# Mutations in a minibinder against antibiotic biosynthesis monooxygenase

Target, antibiotic biosynthesis monooxygenase from Halobacteria: MIVLHASFPIKPEKREQAIELTDDLVEGSNQEDGTIEYRATVDLQDENVIRFIERYEDAEALEAHTQTDHYQAFGEHLPDLLDGEPEVLRFDVESMEALDV

Starting binder: SKFLKESKEIVEKLVEAVREGKDAKEVAKELAKEYGVEITIAKKKGVYFLLIENPELKLYLFAYFTKKKGIQGMHPMSEKNAKSLKKRIKALQ

A model of the two together, with the target as the first chain:
């Protein structure tokens, strides 16, 4: 299982546009067969940071995700939207357990 | 595929060149000639954005990287999305 945590610092004047662009990305990504979970969030400590929480069954599913129109449509805007260095972390996960809290 | 493999090599060489203090645009020009592709690259706020193109085969790849963290994203693109991206990268030059 592959988990991605991504953060994208967005220009304040582009924030609303960037949030709107995530709608099709999130909807399309969650319809992909190999995508377990795909979420976009706004960072509570910095409203101009969009964060993605993503889970894929395997590397083939992640590769298929990057080839979709909804993924590429979002990616093409990044040069215009970004206001700093992004961070994309990949976790190769052998096991995952929901804790009883 | 050969294009994806060669594109990854190009991006890795660009990361290394930038870490060595070389001019990213000049190195990209040399790599474009070496690999027989077109490369559009620009830097803004520590982020390098690039498009690698083979127009004859209609193959396109987007990548973005930073000096510190290396490759942050790399994936193929459709011709339509590549044209839009190219304009946006050129606007940063």

However plausible, the structures and binding effects described here are predictions, not measurements.

## Trial 1: V to N at position 47, Y to W at position 64

In the starting binder, the first parent, strand residue V47 rests on target E85 and P86, and Y64 on target F8, L78 and P86. The predicted effect is strongly negative. No reliable bound structure emerges; a polar asparagine or a larger ring may fit this mostly nonpolar patch poorly.

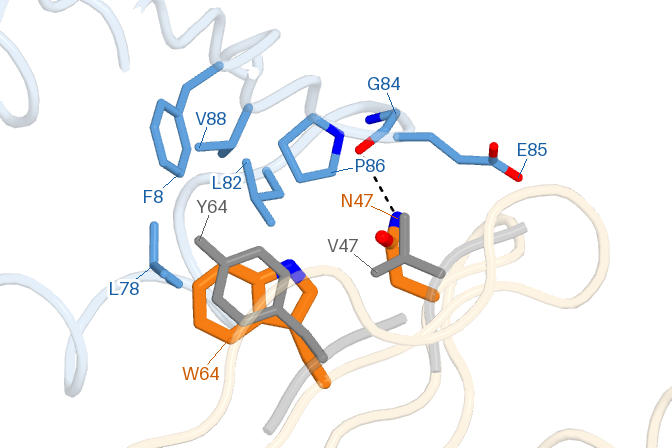
V to N at position 47 and Y to W at position 64 (old side chains gray, new orange), with target F8, L78, E85 and P86 (blue). These views use one predicted model apiece and draw its polar contacts as dashes; the discussion ignores those that don't recur across predictions.

## Trial 2: M to Q at position 77, L to F at position 92

The binder's loop residue M77 touches target Q72 and E76, and L92, in its third helix, meets target P79. There is a large predicted loss. The binder's placement becomes uncertain, so contacts cannot explain why.

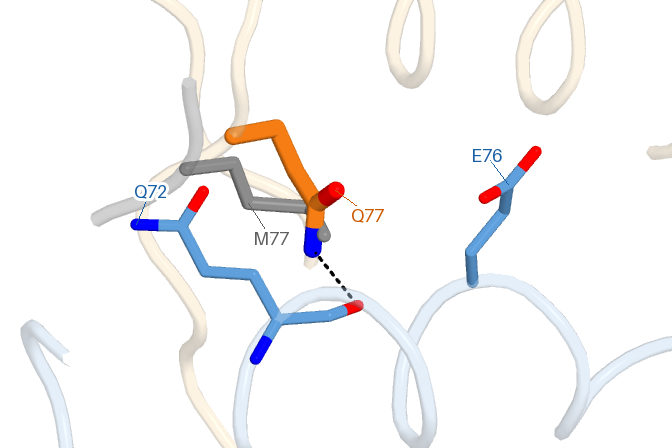
M to Q at position 77, beside target Q72 and E76.

## Trial 3: N to H at position 81, L to V at position 85

Binder N81 and L85, both in the third helix, lie against target E76, and L85 also reaches target P79. Predicted binding is greatly improved, and this variant becomes the parent. H81 hydrogen-bonds to target D69 and E76 and rests on target Q72 and A73, while V85 keeps leucine's partners. Histidine's polar ring plausibly suits this acidic stretch, though neither mutation is tested alone.

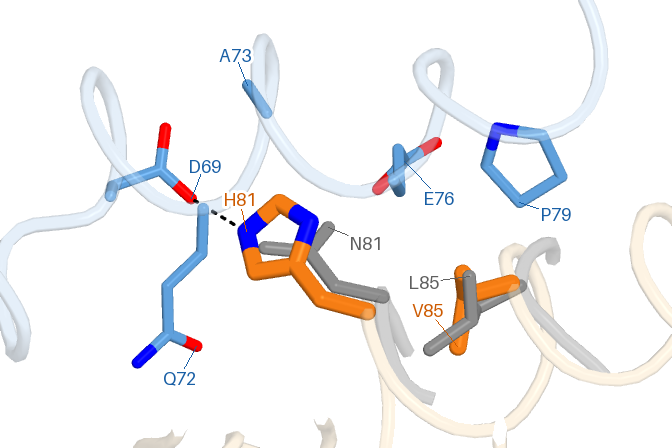
N to H at position 81 and L to V at position 85, with target D69, Q72, A73, E76 and P79.

## Trial 4: Y to L at position 64, S to H at position 78

Binder Y64 spans target F8, L78 and P86, while the backbone of loop residue S78 hydrogen-bonds to target Q72. Predicted binding is essentially unchanged, and the parent stays. L64 reaches only P86, and H78 keeps the backbone bond, suggesting that tyrosine's wider reach is dispensable.

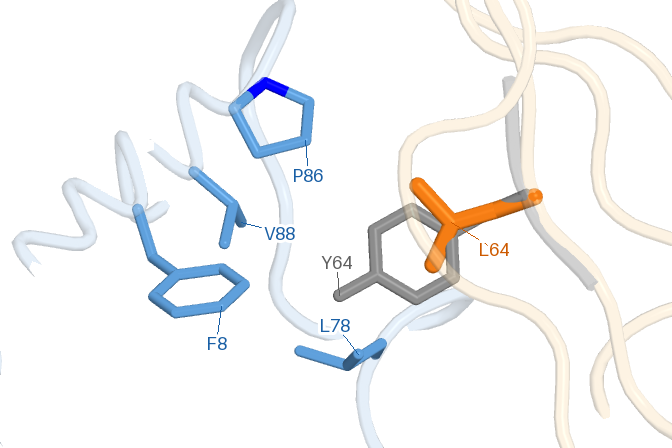
Y to L at position 64, with target F8, L78 and P86.

## Trial 5: K to G at position 69, L to E at position 92

K69, in a binder loop, forms a salt bridge with target E87, and L92 touches target P79. The predicted effect is about neutral, so neither mutation is kept. G69 has no stable partner, and E92 only grazes target K11, P79 and D80. Both original contacts appear to contribute little.

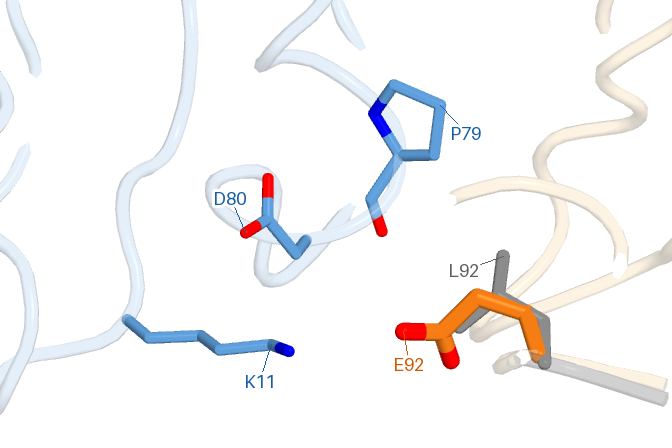
L to E at position 92, near target K11, P79 and D80.

## Trial 6: F to N at position 49, R to E at position 88

The binder's strand residue F49 nestles against target L78, P79 and L82. Its helical R88 hydrogen-bonds to target H77 and also touches P79 and D80. Predicted binding is much weaker, with no dependable complex. Losing hydrophobic packing and placing an acid near target D80 could both contribute.

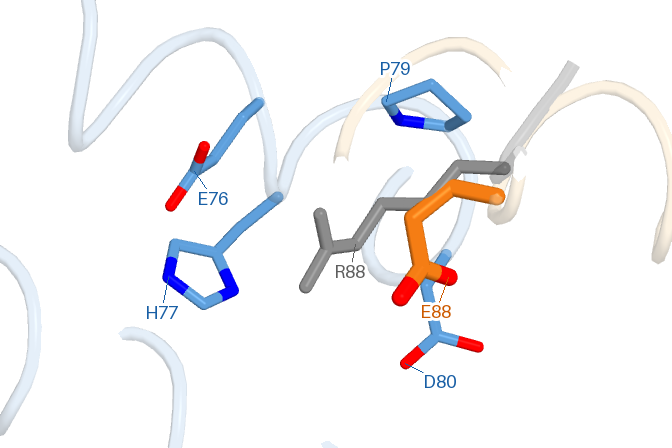
R to E at position 88, with target E76, H77, P79 and D80.

## Trial 7: G to R at position 46, R to E at position 88

Binder G46, in a loop, skims target E85, while R88 lies across target H77, P79 and D80. The result is a large predicted loss. R46 gains a salt bridge to target E85, but E88 loses H77 and sits near D80. That lost hydrogen bond and the repulsion between acids probably outweigh the new bridge.

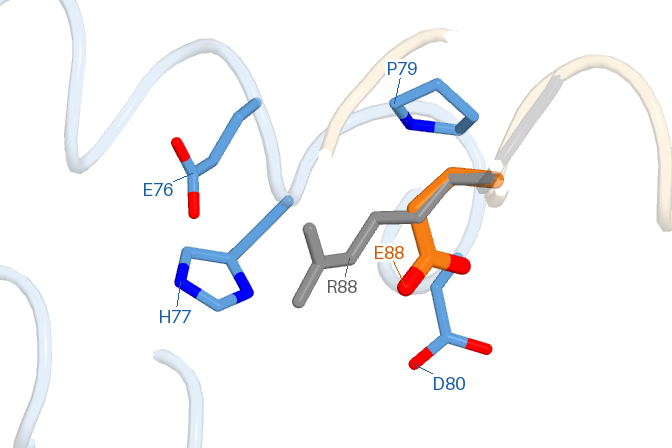
R to E at position 88, beside target H77, P79 and D80.

## Trial 8: F to D at position 62, L to Q at position 92

The binder's strand residue F62 makes only slight contact with target G75, and L92 leans on target P79. Predicted binding is sharply reduced, and the binder cannot be placed reliably. Since position 92 tolerates glutamate, D62 is the likelier cause, perhaps by putting charge where the binder needs nonpolar packing.

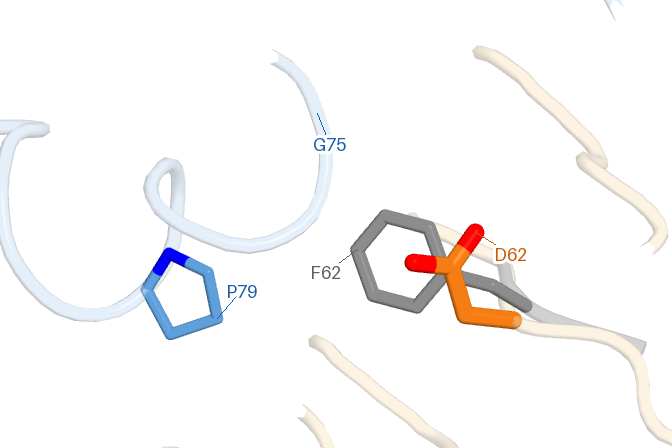
F to D at position 62, overlaid on the parent's pose, with target G75 and P79.

## Trial 9: K to F at position 69, R to V at position 88

Binder K69 pairs with target E87, and R88 engages target H77, P79 and D80. The predicted effect is strongly negative. F69 merely brushes the target, and the new valine reaches only P79. Because glycine is tolerated at position 69, losing the long arginine probably matters more.

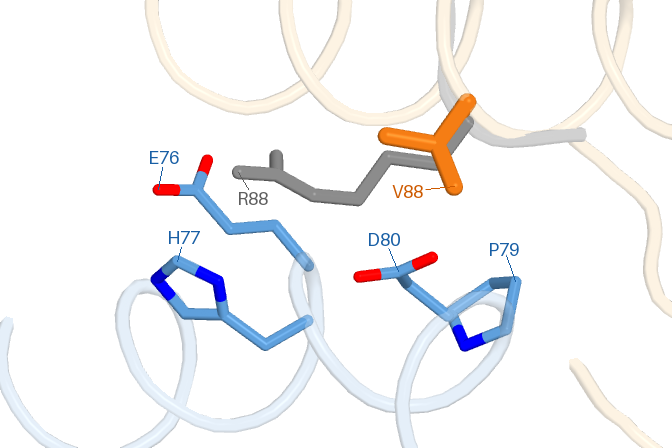
R to V at position 88, with target H77, P79 and D80.

## Trial 10: K to I at position 45, V to F at position 47

K45, in a binder loop, makes a salt bridge with target D83, and V47 touches target E85 and P86. A large predicted loss follows. Without a trustworthy bound structure, the removed charge and crowding by phenylalanine remain only possible reasons.

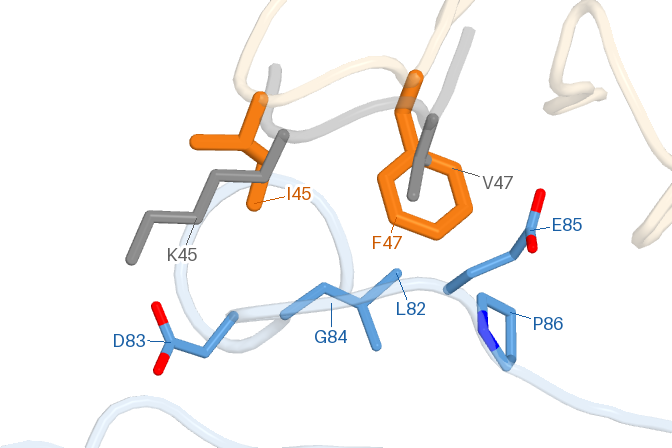
K to I at position 45 and V to F at position 47, with target D83, E85 and P86.

## Trial 11: F to A at position 62, Q to M at position 72

Binder F62 grazes target G75. Binder Q72, on the fourth strand, touches target P86 and hydrogen-bonds to the backbone of target V88. Predicted binding is far weaker, with no well-defined complex. As in trial 8, removing F62's ring may undermine the binder's own packing.

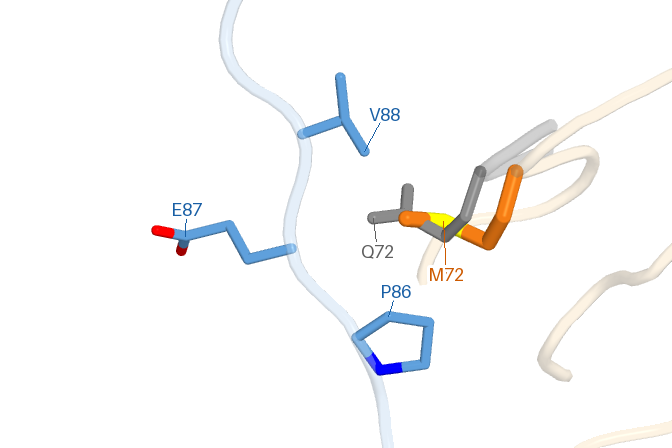
Q to M at position 72, with target P86, E87 and V88.

## Trial 12: Q to F at position 72, P to N at position 76

Binder Q72 contacts target P86 and V88, and the backbone of P76, on the same strand, hydrogen-bonds to target Q67 and Q72. Predicted binding is about the same, so the parent is retained. F72 lies on target E85 and P86, and the bonds to target V88 and Q67 disappear. New polar contacts from binder T66 and K69 to target E85 may compensate.

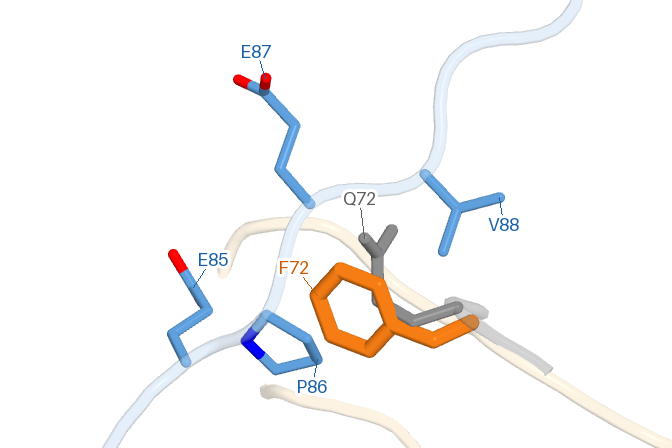
Q to F at position 72, with target E85, P86 and V88.

## Trial 13: T to E at position 66, R to Y at position 88

The binder's loop residue T66 touches target E85, and R88 covers target H77, P79 and D80. Predicted binding is greatly reduced. Y88 keeps those partners, including the H77 hydrogen bond, but carries no charge, while E66 sits against the like-charged target E85. Poorer charge matching is the likely reason.

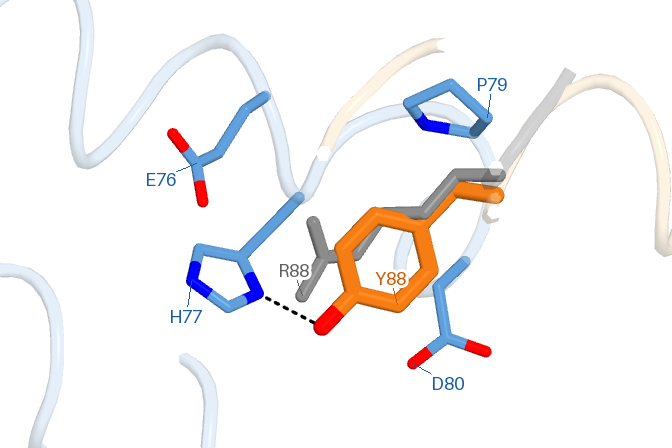
R to Y at position 88, with target E76, H77, P79 and D80.

## Trial 14: H to R at position 81, V to A at position 85

Binder H81 hydrogen-bonds to target D69 and E76, and V85 touches target E76 and P79. The predicted effect is negative. R81 forms salt bridges with both acids, but A85 no longer reaches P79. Lost packing, or arginine's greater flexibility, may cost more than the bridges return.

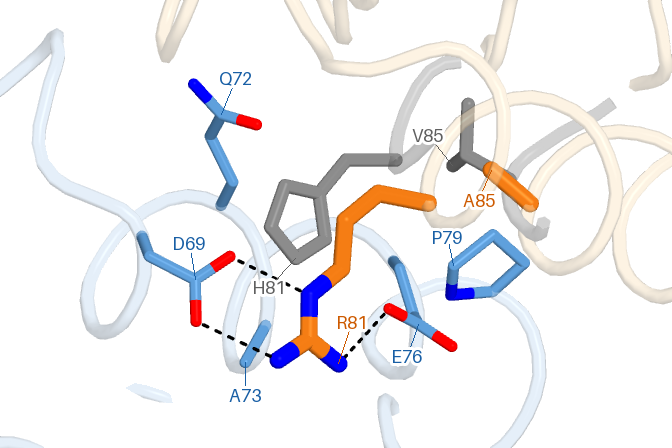
H to R at position 81 and V to A at position 85, with target D69, E76 and P79.

## Trial 15: Q to L at position 72, R to S at position 88

Binder Q72 hydrogen-bonds to the backbone of target V88, and R88 to target H77. The pair brings a large predicted loss. Both bonds vanish, leaving L72 on target P86 and S88 on target P79. Since position 72 accepts phenylalanine, the missing arginine is the stronger suspect.

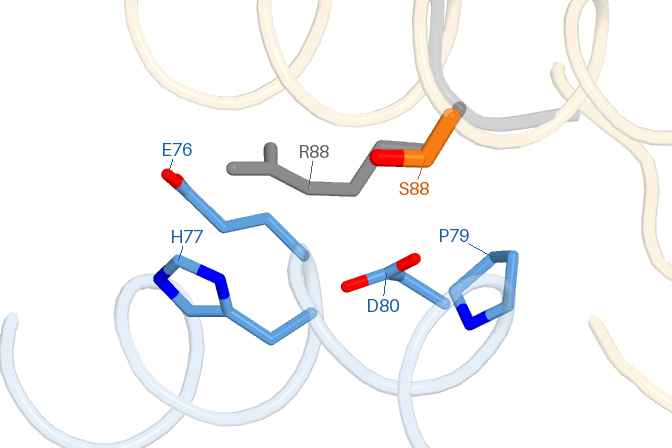
R to S at position 88, with target H77, P79 and D80.

## Trial 16: G to I at position 46, F to Y at position 49

Binder G46 hardly reaches target E85, while F49 sits against target L78, P79 and L82. Predicted binding is much weaker. I46 settles on E85, but Y49 loses L78, and binder V47 loses both its partners. The hydroxyl may suit this nonpolar patch poorly, or the loop may need glycine's flexibility.

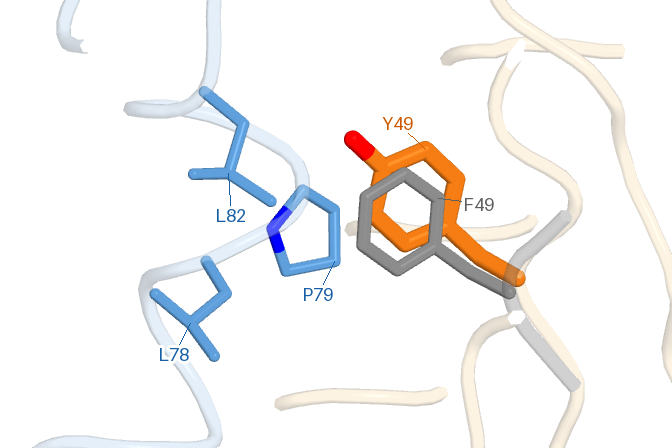
F to Y at position 49, with target L78, P79 and L82.

## Trial 17: T to M at position 66, S to Y at position 84

Binder T66 touches target E85, and the helical S84 hydrogen-bonds to target E76. The predicted effect is strongly negative. M66 adds contact with target P86, and Y84 touches E76 without the hydrogen bond. Binder V47, F49 and Q72 all lose some packing, suggesting that the added bulk shifts the fit.

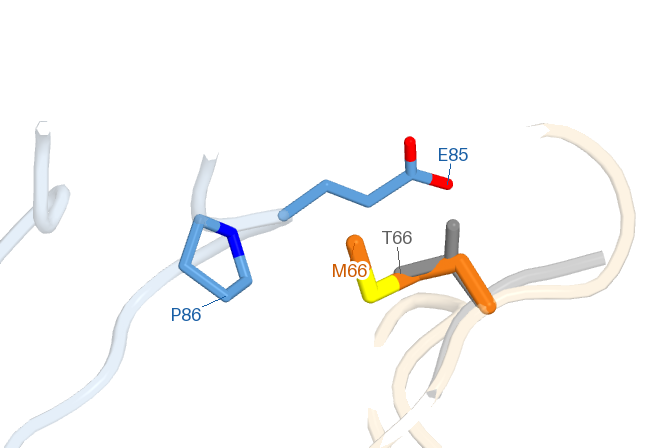
T to M at position 66, with target E85 and P86.

## Trial 18: K to R at position 69, S to K at position 78

Binder K69 forms a salt bridge with target E87, while S78 meets target Q72 through its own backbone. There is a predicted gain, and both mutations enter the parent. R69 keeps the bridge and adds packing against E87. K78 keeps the backbone bond, hydrogen-bonds to the backbone of target Q67 and forms a salt bridge with target D69. Long, positive side chains seem to suit these acids, and either mutation could be responsible.

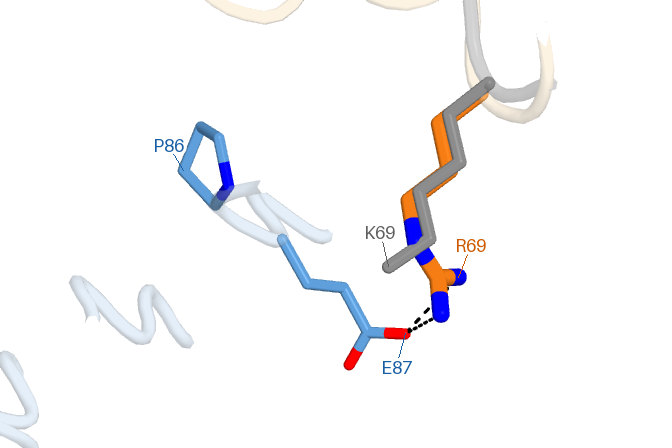
K to R at position 69, with target P86 and E87.

## Trial 19: H to F at position 75, S to K at position 84

Binder H75, on the fourth strand, rests on target T66, Y71 and Q72, and S84 hydrogen-bonds to target E76. Predicted binding is roughly unchanged, and the parent stays. F75 keeps the same partners, suggesting that a ring suffices. K84 touches E76 without the bond, perhaps offset by new salt bridges from binder K80 and R88 to target D69 and E76, respectively.

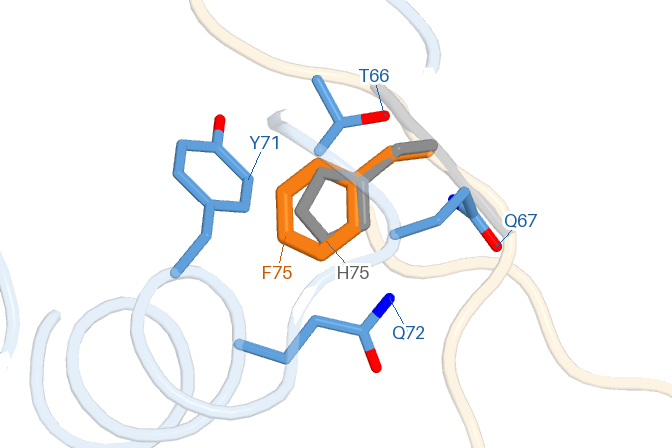
H to F at position 75, with target T66, Y71 and Q72.

## Final design

The best design carries the mutations of trials 3 and 18, giving H81, V85, R69 and K78. Its modelled interface is confident, and its predicted binding is much stronger than the starting binder's.

Final binder: SKFLKESKEIVEKLVEAVREGKDAKEVAKELAKEYGVEITIAKKKGVYFLLIENPELKLYLFAYFTKKRGIQGMHPMKEKHAKSVKKRIKALQ

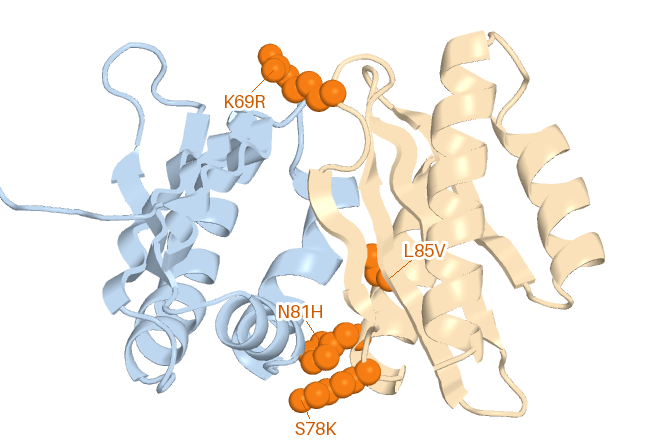
The final complex, with the target pale blue, the binder pale orange and side chains that differ from the start as orange spheres.

## What this target wants from a binder

The predictions favor nonpolar packing on target L78, P79, L82 and P86, supplied by binder V47, F49, Y64 and V85. Around that patch they favor positive or hydrogen-bonding side chains facing the target's acids: binder R88 at target H77 and D80, H81 at target D69 and E76, K78 at target D69, R69 at target E87, and K45 at target D83. Binder positions 64, 72 and 75 each tolerate a nonpolar alternative.

The predictions most consistently disfavor replacing binder R88. They also argue against placing acids beside target D80 or E85, replacing binder V47, F49 or F62, and enlarging binder G46 or T66. Because the mutations come in pairs, each single-position preference is an inference.